We start with an antibody Fv, a heavy and a light variable domain, sitting against a helix-turn-helix transcriptional regulator from Psychrobacter. The complexes you will meet are models, so every binding outcome is a prediction and nothing here is measured.

The target: MSNSSSIQSVHLKRIEHYVYLHLENPALTPAMVAAACHISVRYLHKLFAELPYSFSEWVKELRLKQANHILKTKSYVTIDEVAHRVGYGDQGYFSRIYKQHFGYTPRDTPSTSTSTSTSTSTR

The starting design: VH: EVKLVESGGGLVQPGGSLRLSCATSGFTFSDYHMAWVRQPPGKALEWLAFIRNKAKGYTTDYSASVKGRFTISRDNSQSILYLQMNTLRAEDSATYYCARPRTWEGGEYYWGQGTLVTVSA VL: QVLMTQTPLSLPVSLGDQASISCRSSQSLLILRAPTALEWYLQKPGQSPKLLIYKVSNRASGVPDRFSGSGSGTDFTLKISRVEAEDLGVYYCFQSSHYPYTFGGGTKLEIK

A model of the two together, with the target as the first chain:
């Protein structure tokens, strides 16, 4: 196996680990991640040029999936609290991209214990 | 309305060259990746070549079957995608499709109607 | 290169039957914690291919809910819960996780 293929895998795993641990930081940038992973910003972009998504698309995917998990499994969290936990400072923006991604609002997220959410709004 | 219209197909002898064009309209061309896909008569689809959008620097990639013989390119001012095909062989005979893949976030996927290339002596 | 193997090559059905089509990749399509770039297309006779499913399980706009996709890693499945006449044609899986991108060999869905 070529060392360059194995080296790329190692760097992608480091990037993934760092991003996952810092997902709630709204200032998470390619420069910040590259510095933490001891690579150049240019090399980080090169790694993502080979992937079906950009760095920003991937981070958005992770944040929305984590938000969806929180909303499905936890009671008594506000939409604003969830947005901040996954790195969004603007609840309005968060709610729009969440609905665009899942087809339902954060408020309307199906719970693992209940198949309807009639207690929060009238349809 | 998004339109993709291929042209330039035809009959060509082995070893010859042909340039396919795909005229596009209805979208901001430079924002999208573009691709060529072919289908020999009665056979499976085959991805050939890919050219990335402006954000990804218009970089290109090719299948092994055409690398070194075919060149994908784009004219972003005229919104035209090209495929230059050199050193043509009988096995290159196929319908060639221009395609606009969907983005990662979503959007619609578009194919042209195809242009037929026949390589025979 | 990633080889995409579809089975069966031909799938004869009666209208109203359930149909199931398998696609297997020669290596995992999982790179990072993100949906896999795995799509399903239908090509009807004399037509260009049309996207049915993207990211393994998401239906494209206008695709009926009788179509569903599933799978992960190397194994992926397209199911049609009740086959209708407009569903006939050749189905292709397509991966864009690993360079170069590849189609499966196709599965012809046809009436018995």
């Amino acid at each position: 196996m070529s060392n360059s293929s194995s080296i790329q895998s190692v760097h992608l795993k480091r990037i993934e680990h760092y991003v996952y641990l810092h997902l709630e930081n709204p200032a998470l940038t390619p420069a910040m991640v590259a510095a933490a992973c001891h690579i150049s910003v240019r090399y980080l972009h090169k790694l993502f040029a080979e992937l079906p998504y950009s760095f920003s698309e991937w981070v958005k995917e992770l944040r929305l999936k984590q938000a969806n998990h929180i909303l499905k499994t936890k009671s008594y969290v506000t939409i604003d609290e969830v947005a901040h936990r996954v790195g969004y400072g603007d609840q309005g923006y968060f709610s729009r991209i969440y609905k665009q991604h899942f087809g339902y609002t954060p408020r309307d997220t199906p719970s693992t214990s209940t198949s309807t959410s009639t207690s929060t709004s009238t349809r | 309305e998004v339109k993709l219209v291929e042209s330039g197909g035809g009959l060509v002898q082995p070893g010859g060259s042909l340039r396919l064009s795909c005229a596009t309209s209805g979208f901001t061309f430079s924002d999208y990746h573009m691709a060529w896909v072919r289908q020999p008569p009665g056979k499976a689809l085959e991805w050939l070549a890919f050219i990335r959008n402006k954000a990804k620097g218009y970089t290109t990639d090719y299948s092994a079957s055409v690398k070194g013989r075919f060149t994908i390119s784009r004219d972003n001012s005229q919104s035209i995608l090209y495929l230059q095909m050199n050193t043509l062989r009988a096995e290159d005979s196929a319908t060639y499709y221009c395609a606009r893949p969907r983005t990662w976030e979503g959007g619609e996927y578009y194919w042209g109607q195809g242009t037929l290339v026949t390589v025979s002596a | 290169q990633v080889l995409m193997t579809q089975t069966p090559l031909s799938l004869p059905v009666s209208l109203g039957d359930q149909a199931s089509i398998s696609c297997r990749s020669s290596q995992s399509l999982l790179i990072l914690r993100a949906p896999t770039a795995l799509e399903w297309y239908l090509q009807k006779p004399g037509q260009s291919p049309k996207l049915l499913i993207y990211k393994v399980s998401n239906r494209a706009s206008g695709v009926p809910d009788r179509f569903s996709g599933s799978g992960s890693g190397t194994d992926f499945t397209l199911k049609i819960s009740r086959v209708e006449a407009e569903d006939l044609g050749v189905y292709y899986c397509f991966q864009s996780s690993h360079y170069p991108y590849t189609f499966g060999g196709g599965t012809k869905l046809e009436i018995k």

Numbering runs sequentially along each chain, without an antibody scheme. Most contacts come from the light chain's CDR-L1. Light L32 nestles against target L12, E16, F48, Y53 and W58. Light R33 lies along target E16 and Y20, forms a salt bridge with E16, and hydrogen bonds through its backbone to E16 and W58. Light I31, A34 and A37 rest on the target loop at L51, Y53 and P52 respectively. Target E61, on a helix, meets light P35, pairs with light K55 and takes a hydrogen bond from heavy W104, whose ring covers target P52, Y53 and E57. Heavy E105 pairs with target K60, and heavy K56 reaches the backbone of target F48.

This design is our first reference. Each candidate is built from the current reference and replaces it only by ranking better.

The first candidate, heavy Y109S, ranks better. Neither the tyrosine nor the serine at this CDR-H3 position keeps a contact with the target. Elsewhere, heavy E105 loses its salt bridge to target K60 and light L32 leaves target Y53, so the contacts don't explain the gain. We carry the serine forward.

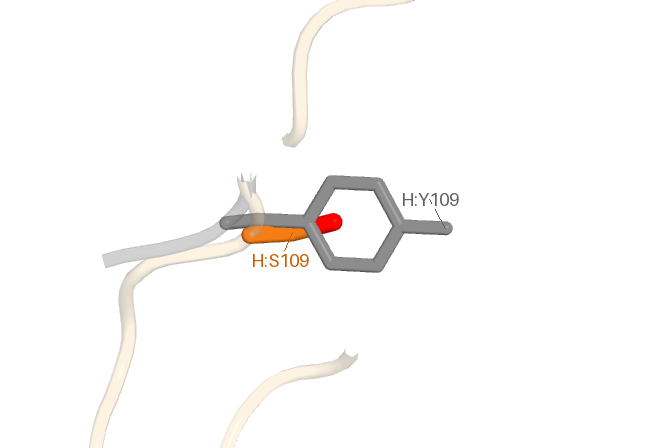
Heavy Y109S, with no target residue near enough to draw; in these close-ups the old side chain is gray, the new one orange and the target blue. Here and below, any dashes link polar atoms that lie close in one sampled model; only those that persist from model to model count as bonds in the text.

With light A34N/P35W, the modelled interaction gets much weaker. The alanine rested on target Y53 and the proline on target E61, but this candidate has no reliable placement from which to read new contacts. Both side chains grow, so crowding is plausible, though the pair cannot tell us which matters.

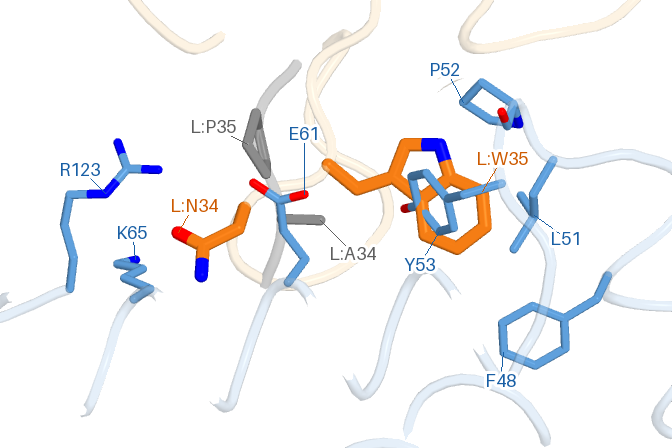
Light A34N/P35W laid onto the earlier design's pose, near target F48, P52, Y53, E61 and K65.

Light I31P ranks far worse. Isoleucine makes a hydrophobic contact with target L51, and with proline the model finds no dependable way to seat the antibody. Proline restricts the backbone and removes its amide hydrogen, which may distort CDR-L1.

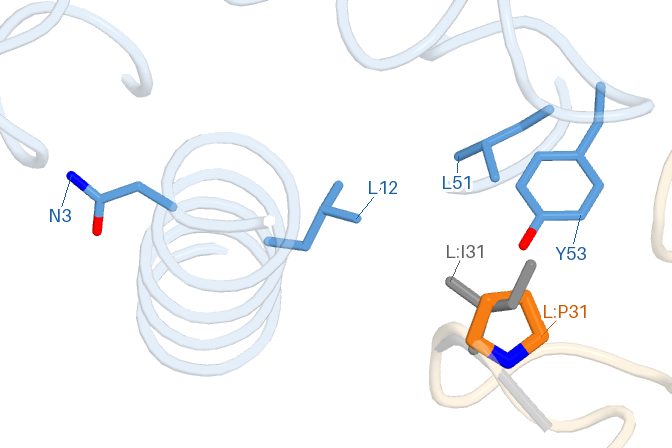
Light I31P with target N3, L12, L51 and Y53.

At the same position, light I31F also ranks far worse, and the pose is again uncertain. Phenylalanine is hydrophobic too, so greasiness alone seems insufficient beside target L51. A broad, flat ring may not fit where a branched chain does.

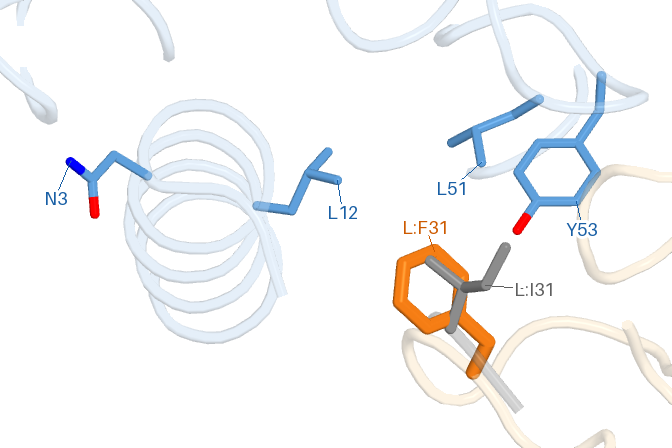
Light I31F among target N3, L12, L51 and Y53.

Next comes light A34G/Y99L, and the modelled interaction gets much stronger. Position 34 trades its contact with target Y53 for a backbone hydrogen bond to target K65, while light P35 now settles against target Y53 and W58. Heavy E105 loses a hydrogen bond to target H101 and comes near the like-charged E57.

Glycine may let the loop bend into a closer fit. Light position 99, in CDR-L3, has no lasting target contact as either residue, but an indirect effect is possible, so neither mutation gets sole credit. Both enter the reference.

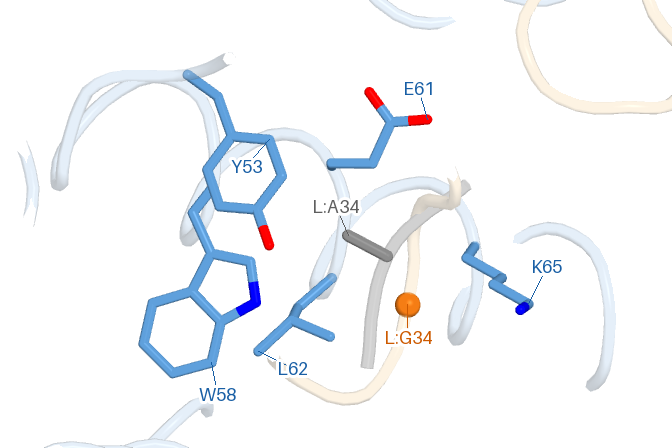
Light A34G with target Y53, W58, E61, L62 and K65.

Light K55D ranks worse. The CDR-L2 lysine lay against target E61 and formed a salt bridge with it, whereas aspartate puts a negative charge beside that glutamate. It does find a salt bridge to target K65, but heavy W104 loses its hydrogen bond to E61 and light A37 leaves target P52. The new pairing, even with some added contacts nearby, apparently cannot make up for this.

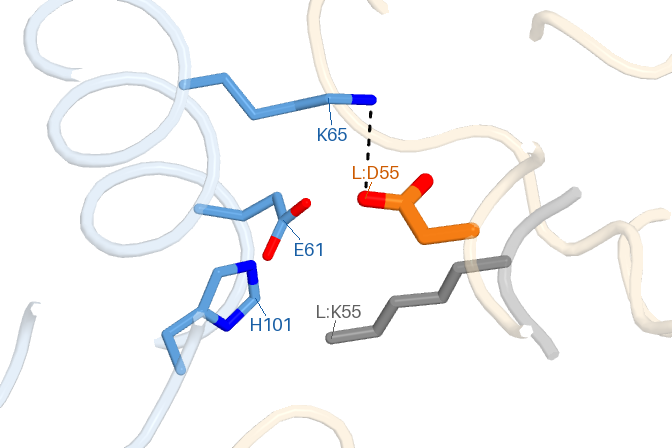
Light K55D beside target E61, K65 and H101.

Putting in light G34I makes the modelled interaction much weaker. Isoleucine does find company, lying against target Y53, W58, E61 and L62. However, the backbone bond to target K65 goes, light P35 comes off Y53 and W58, and the backbone bond to W58 passes from light R33 to L32. The likely lesson is that a bulky residue here gains contacts by displacing its neighbours.

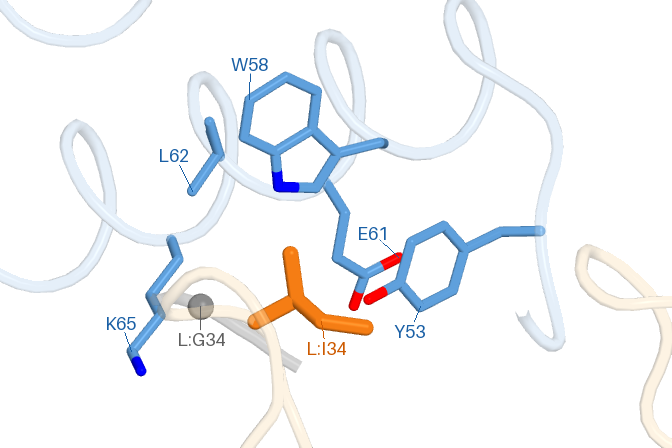
Light G34I with target Y53, W58, E61, L62 and K65.

One position along, light P35Y ranks far worse. In the reference, proline's compact ring fits against target Y53, W58 and E61, and with tyrosine no trustworthy pose emerges. The mutation adds bulk and frees the backbone, and either could upset that fit.

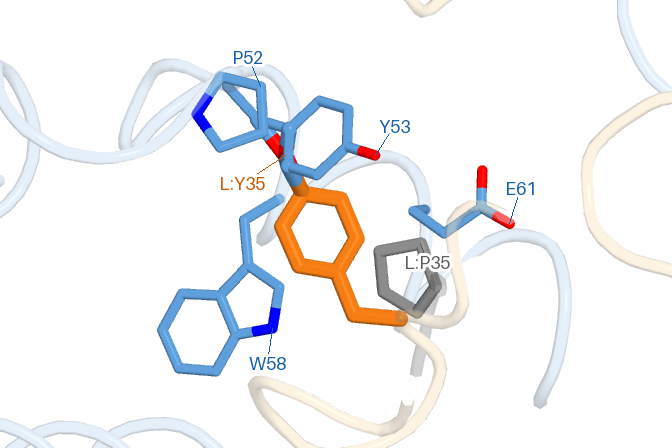
Light P35Y facing target P52, Y53, W58 and E61.

For light L32Y, the modelled interaction is much weaker. Leucine occupies a largely hydrophobic hollow lined by target L12, E16, F48 and W58. The tyrosine version cannot be placed with confidence, and we can only infer that a longer, rigid side chain with a polar tip suits the hollow poorly.

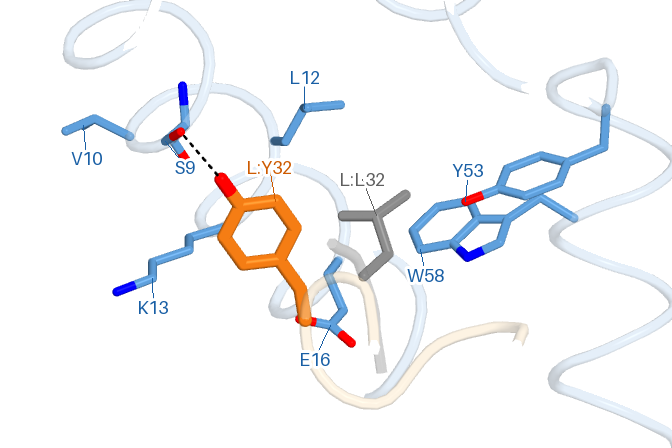
Light L32Y amid target S9, V10, L12, K13, E16, Y53 and W58.

Light I31V/R33K ranks about level with the reference. Valine still touches target L51. Lysine, like arginine, lies along target E16 and Y20 and keeps the backbone bonds to E16 and W58. Preserving a branched hydrophobe and a long, positive side chain seems to preserve the fit, but with no gain the reference stands.

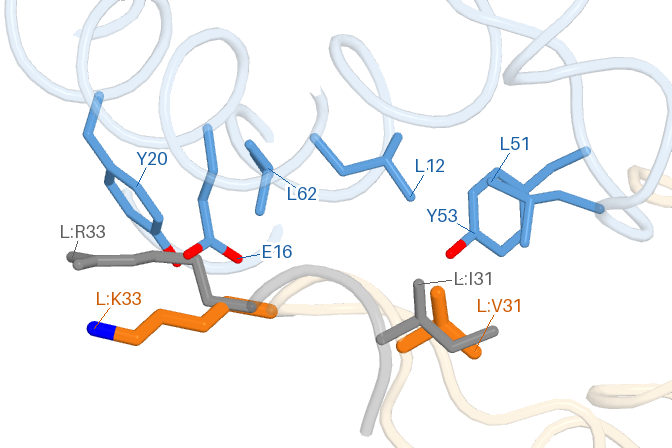
Light I31V/R33K with target L12, E16, Y20, L51, Y53 and L62.

Light K55N weakens the modelled interaction. Asparagine hydrogen bonds to target E61, but lacks the lysine's salt bridge and close packing. Since a neutral residue falls short as well as an acidic one, repulsion is probably not the whole story. Lysine's charge and reach both appear useful.

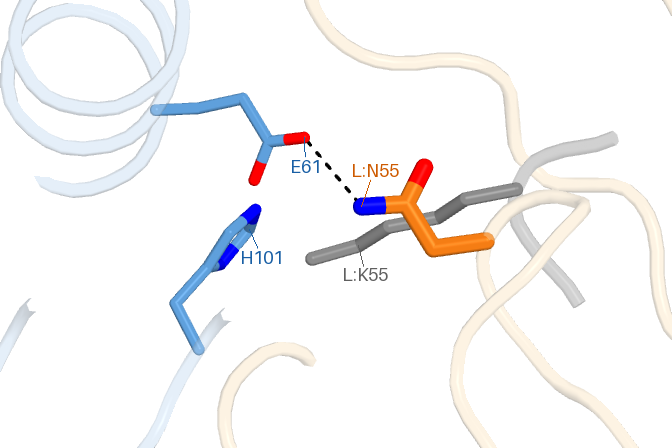
Light K55N near target E61 and H101.

Now take light P35W on its own: it ranks far worse. Proline's fit against target Y53, W58 and E61 gives way to an unresolved pose, just as with tyrosine. This mutation may therefore have been enough to sink the earlier A34N/P35W pair, leaving the asparagine's own effect unknown.

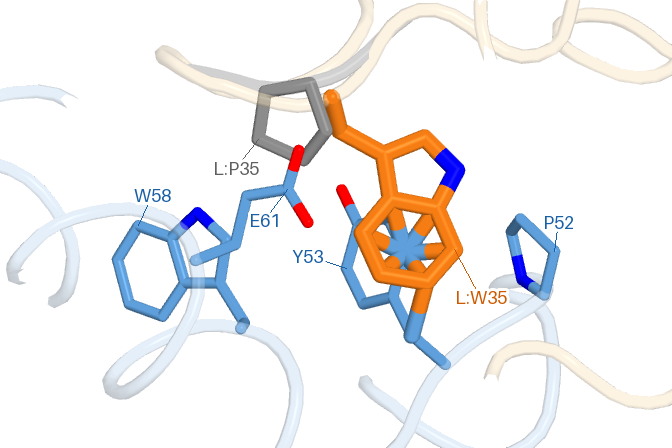
Light P35W with target P52, Y53, W58 and E61.

With light R33I/A37G, the candidate ranks far worse and has no convincing placement. Isoleucine lacks the charge and length that arginine brings to target E16 and Y20, while glycine removes the methyl group that touched target P52. Either loss, or both, could be responsible.

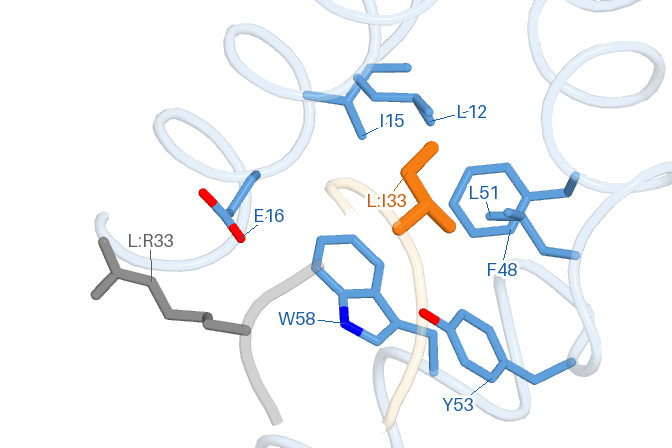
Light R33I laid onto the earlier design's pose, near target L12, E16, F48, Y53 and W58.

Light Y101R makes the modelled interaction stronger. The CDR-L3 tyrosine had no persistent target contact, and arginine only grazes target P52. The new contacts of note lie elsewhere: heavy R52 hydrogen bonds to the backbone of target A49, and light L99 meets target E50. The benefit may be indirect, through a small adjustment in how the antibody sits. This candidate becomes the reference.

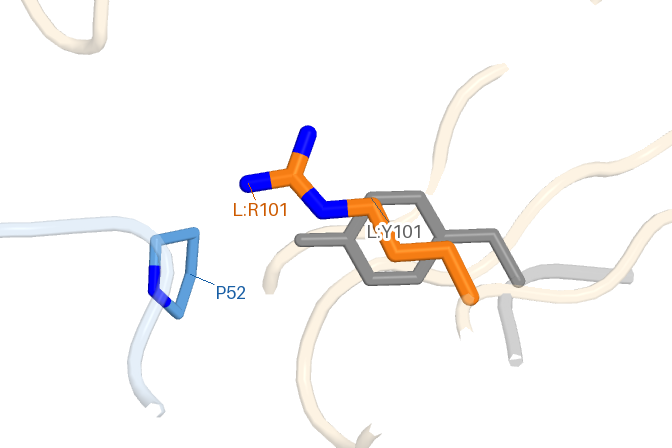
Light Y101R next to target P52.

Heavy S109I leaves the ranking essentially unchanged. Like serine, isoleucine makes no regular contact with the target. With a polar and a hydrophobic residue doing equally well, the earlier gain may have come from removing tyrosine. Serine stays.

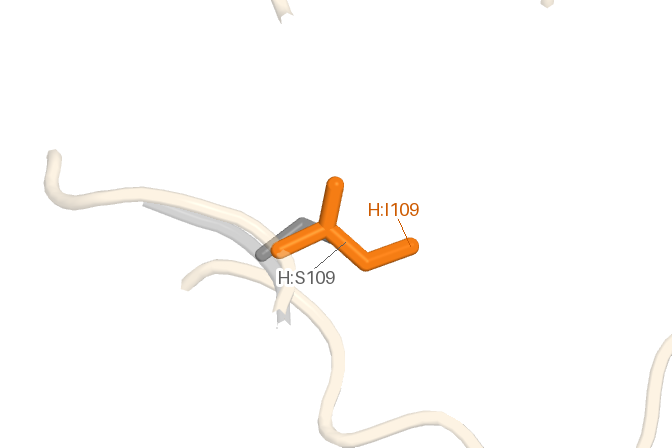
Heavy S109I, with no target residue close enough to draw.

The pair heavy W104Y/light R33S ranks far worse. Tyrosine keeps the hydrogen bond to target E61 and the contacts with Y53 and E57, but no longer lies against P52 or E61. Serine keeps the backbone bonds and adds a hydrogen bond to target E16, yet gives up the packing along E16 and Y20. Heavy E105 also leaves the like-charged target E57. The hydrogen bonds survive, which points to lost surface contact as the cost, though we cannot divide it between the mutations.

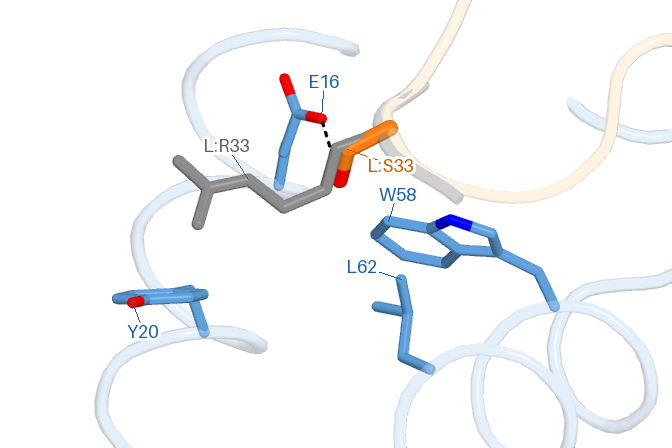
Light R33S with target E16, Y20, W58 and L62.

With heavy R52Y, the modelled interaction holds about steady. The CDR-H2 arginine's hydrogen bond to the backbone of target A49 becomes a glancing touch, and light L32 loses contact with target Y53. That bond therefore looks dispensable, and is a doubtful explanation for the gain from light Y101R. The reference keeps its arginine.

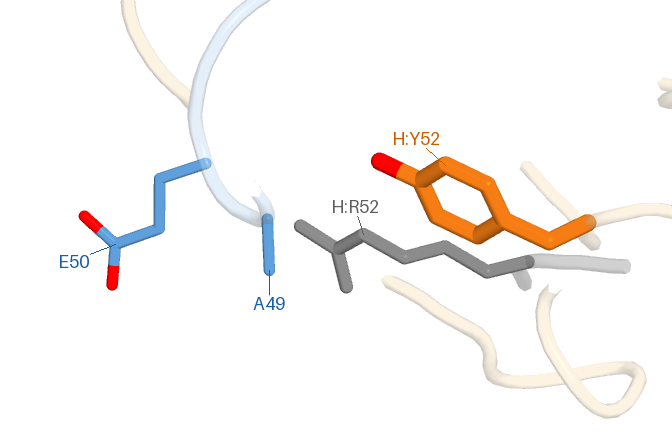
Heavy R52Y beside target A49 and E50.

The best design overall thus carries heavy Y109S and light A34G/Y99L/Y101R. It ranks far better than the start, and its interface is predicted with confidence.

The final design: VH: EVKLVESGGGLVQPGGSLRLSCATSGFTFSDYHMAWVRQPPGKALEWLAFIRNKAKGYTTDYSASVKGRFTISRDNSQSILYLQMNTLRAEDSATYYCARPRTWEGGESYWGQGTLVTVSA VL: QVLMTQTPLSLPVSLGDQASISCRSSQSLLILRGPTALEWYLQKPGQSPKLLIYKVSNRASGVPDRFSGSGSGTDFTLKISRVEAEDLGVYYCFQSSHLPRTFGGGTKLEIK

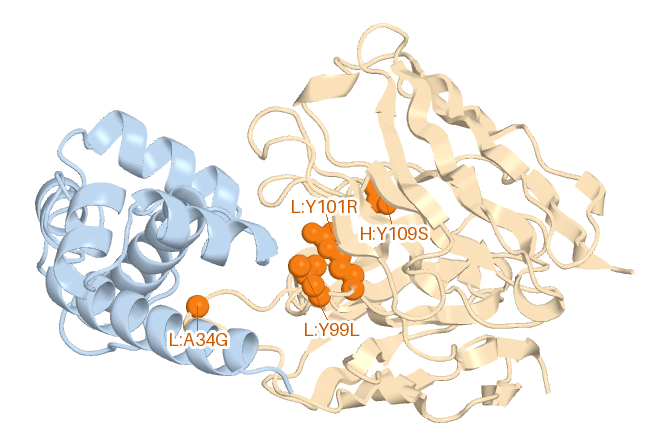
The whole final complex, with the target pale blue, the binder pale orange and the side chains that differ from the start as orange spheres.

So what does this target want? The predictions favor a closely fitted CDR-L1: a modest branched hydrophobe at light 31 against target L51, leucine at light 32 in the hollow by target L12, F48 and W58, and a long, positive side chain at light 33 along target E16 and Y20. They favor glycine at light 34, with its backbone reaching target K65, and proline at light 35 against target Y53, W58 and E61.

Around that loop, they favor lysine at light 55 to pair with target E61. The best design also keeps heavy W104 and light A37 on target P52, although each was changed only alongside another mutation. At the margins, it has serine at heavy 109, where isoleucine does as well, leucine at light 99 and arginine at light 101.

What the models disfavor is an aromatic ring at light 31, 32 or 35, proline at light 31, a bulky residue at light 34, and a short acidic or neutral one at light 55. On this surface, the predictions favor keeping CDR-L1 compact enough to sit close, even where a larger side chain would touch more of the target.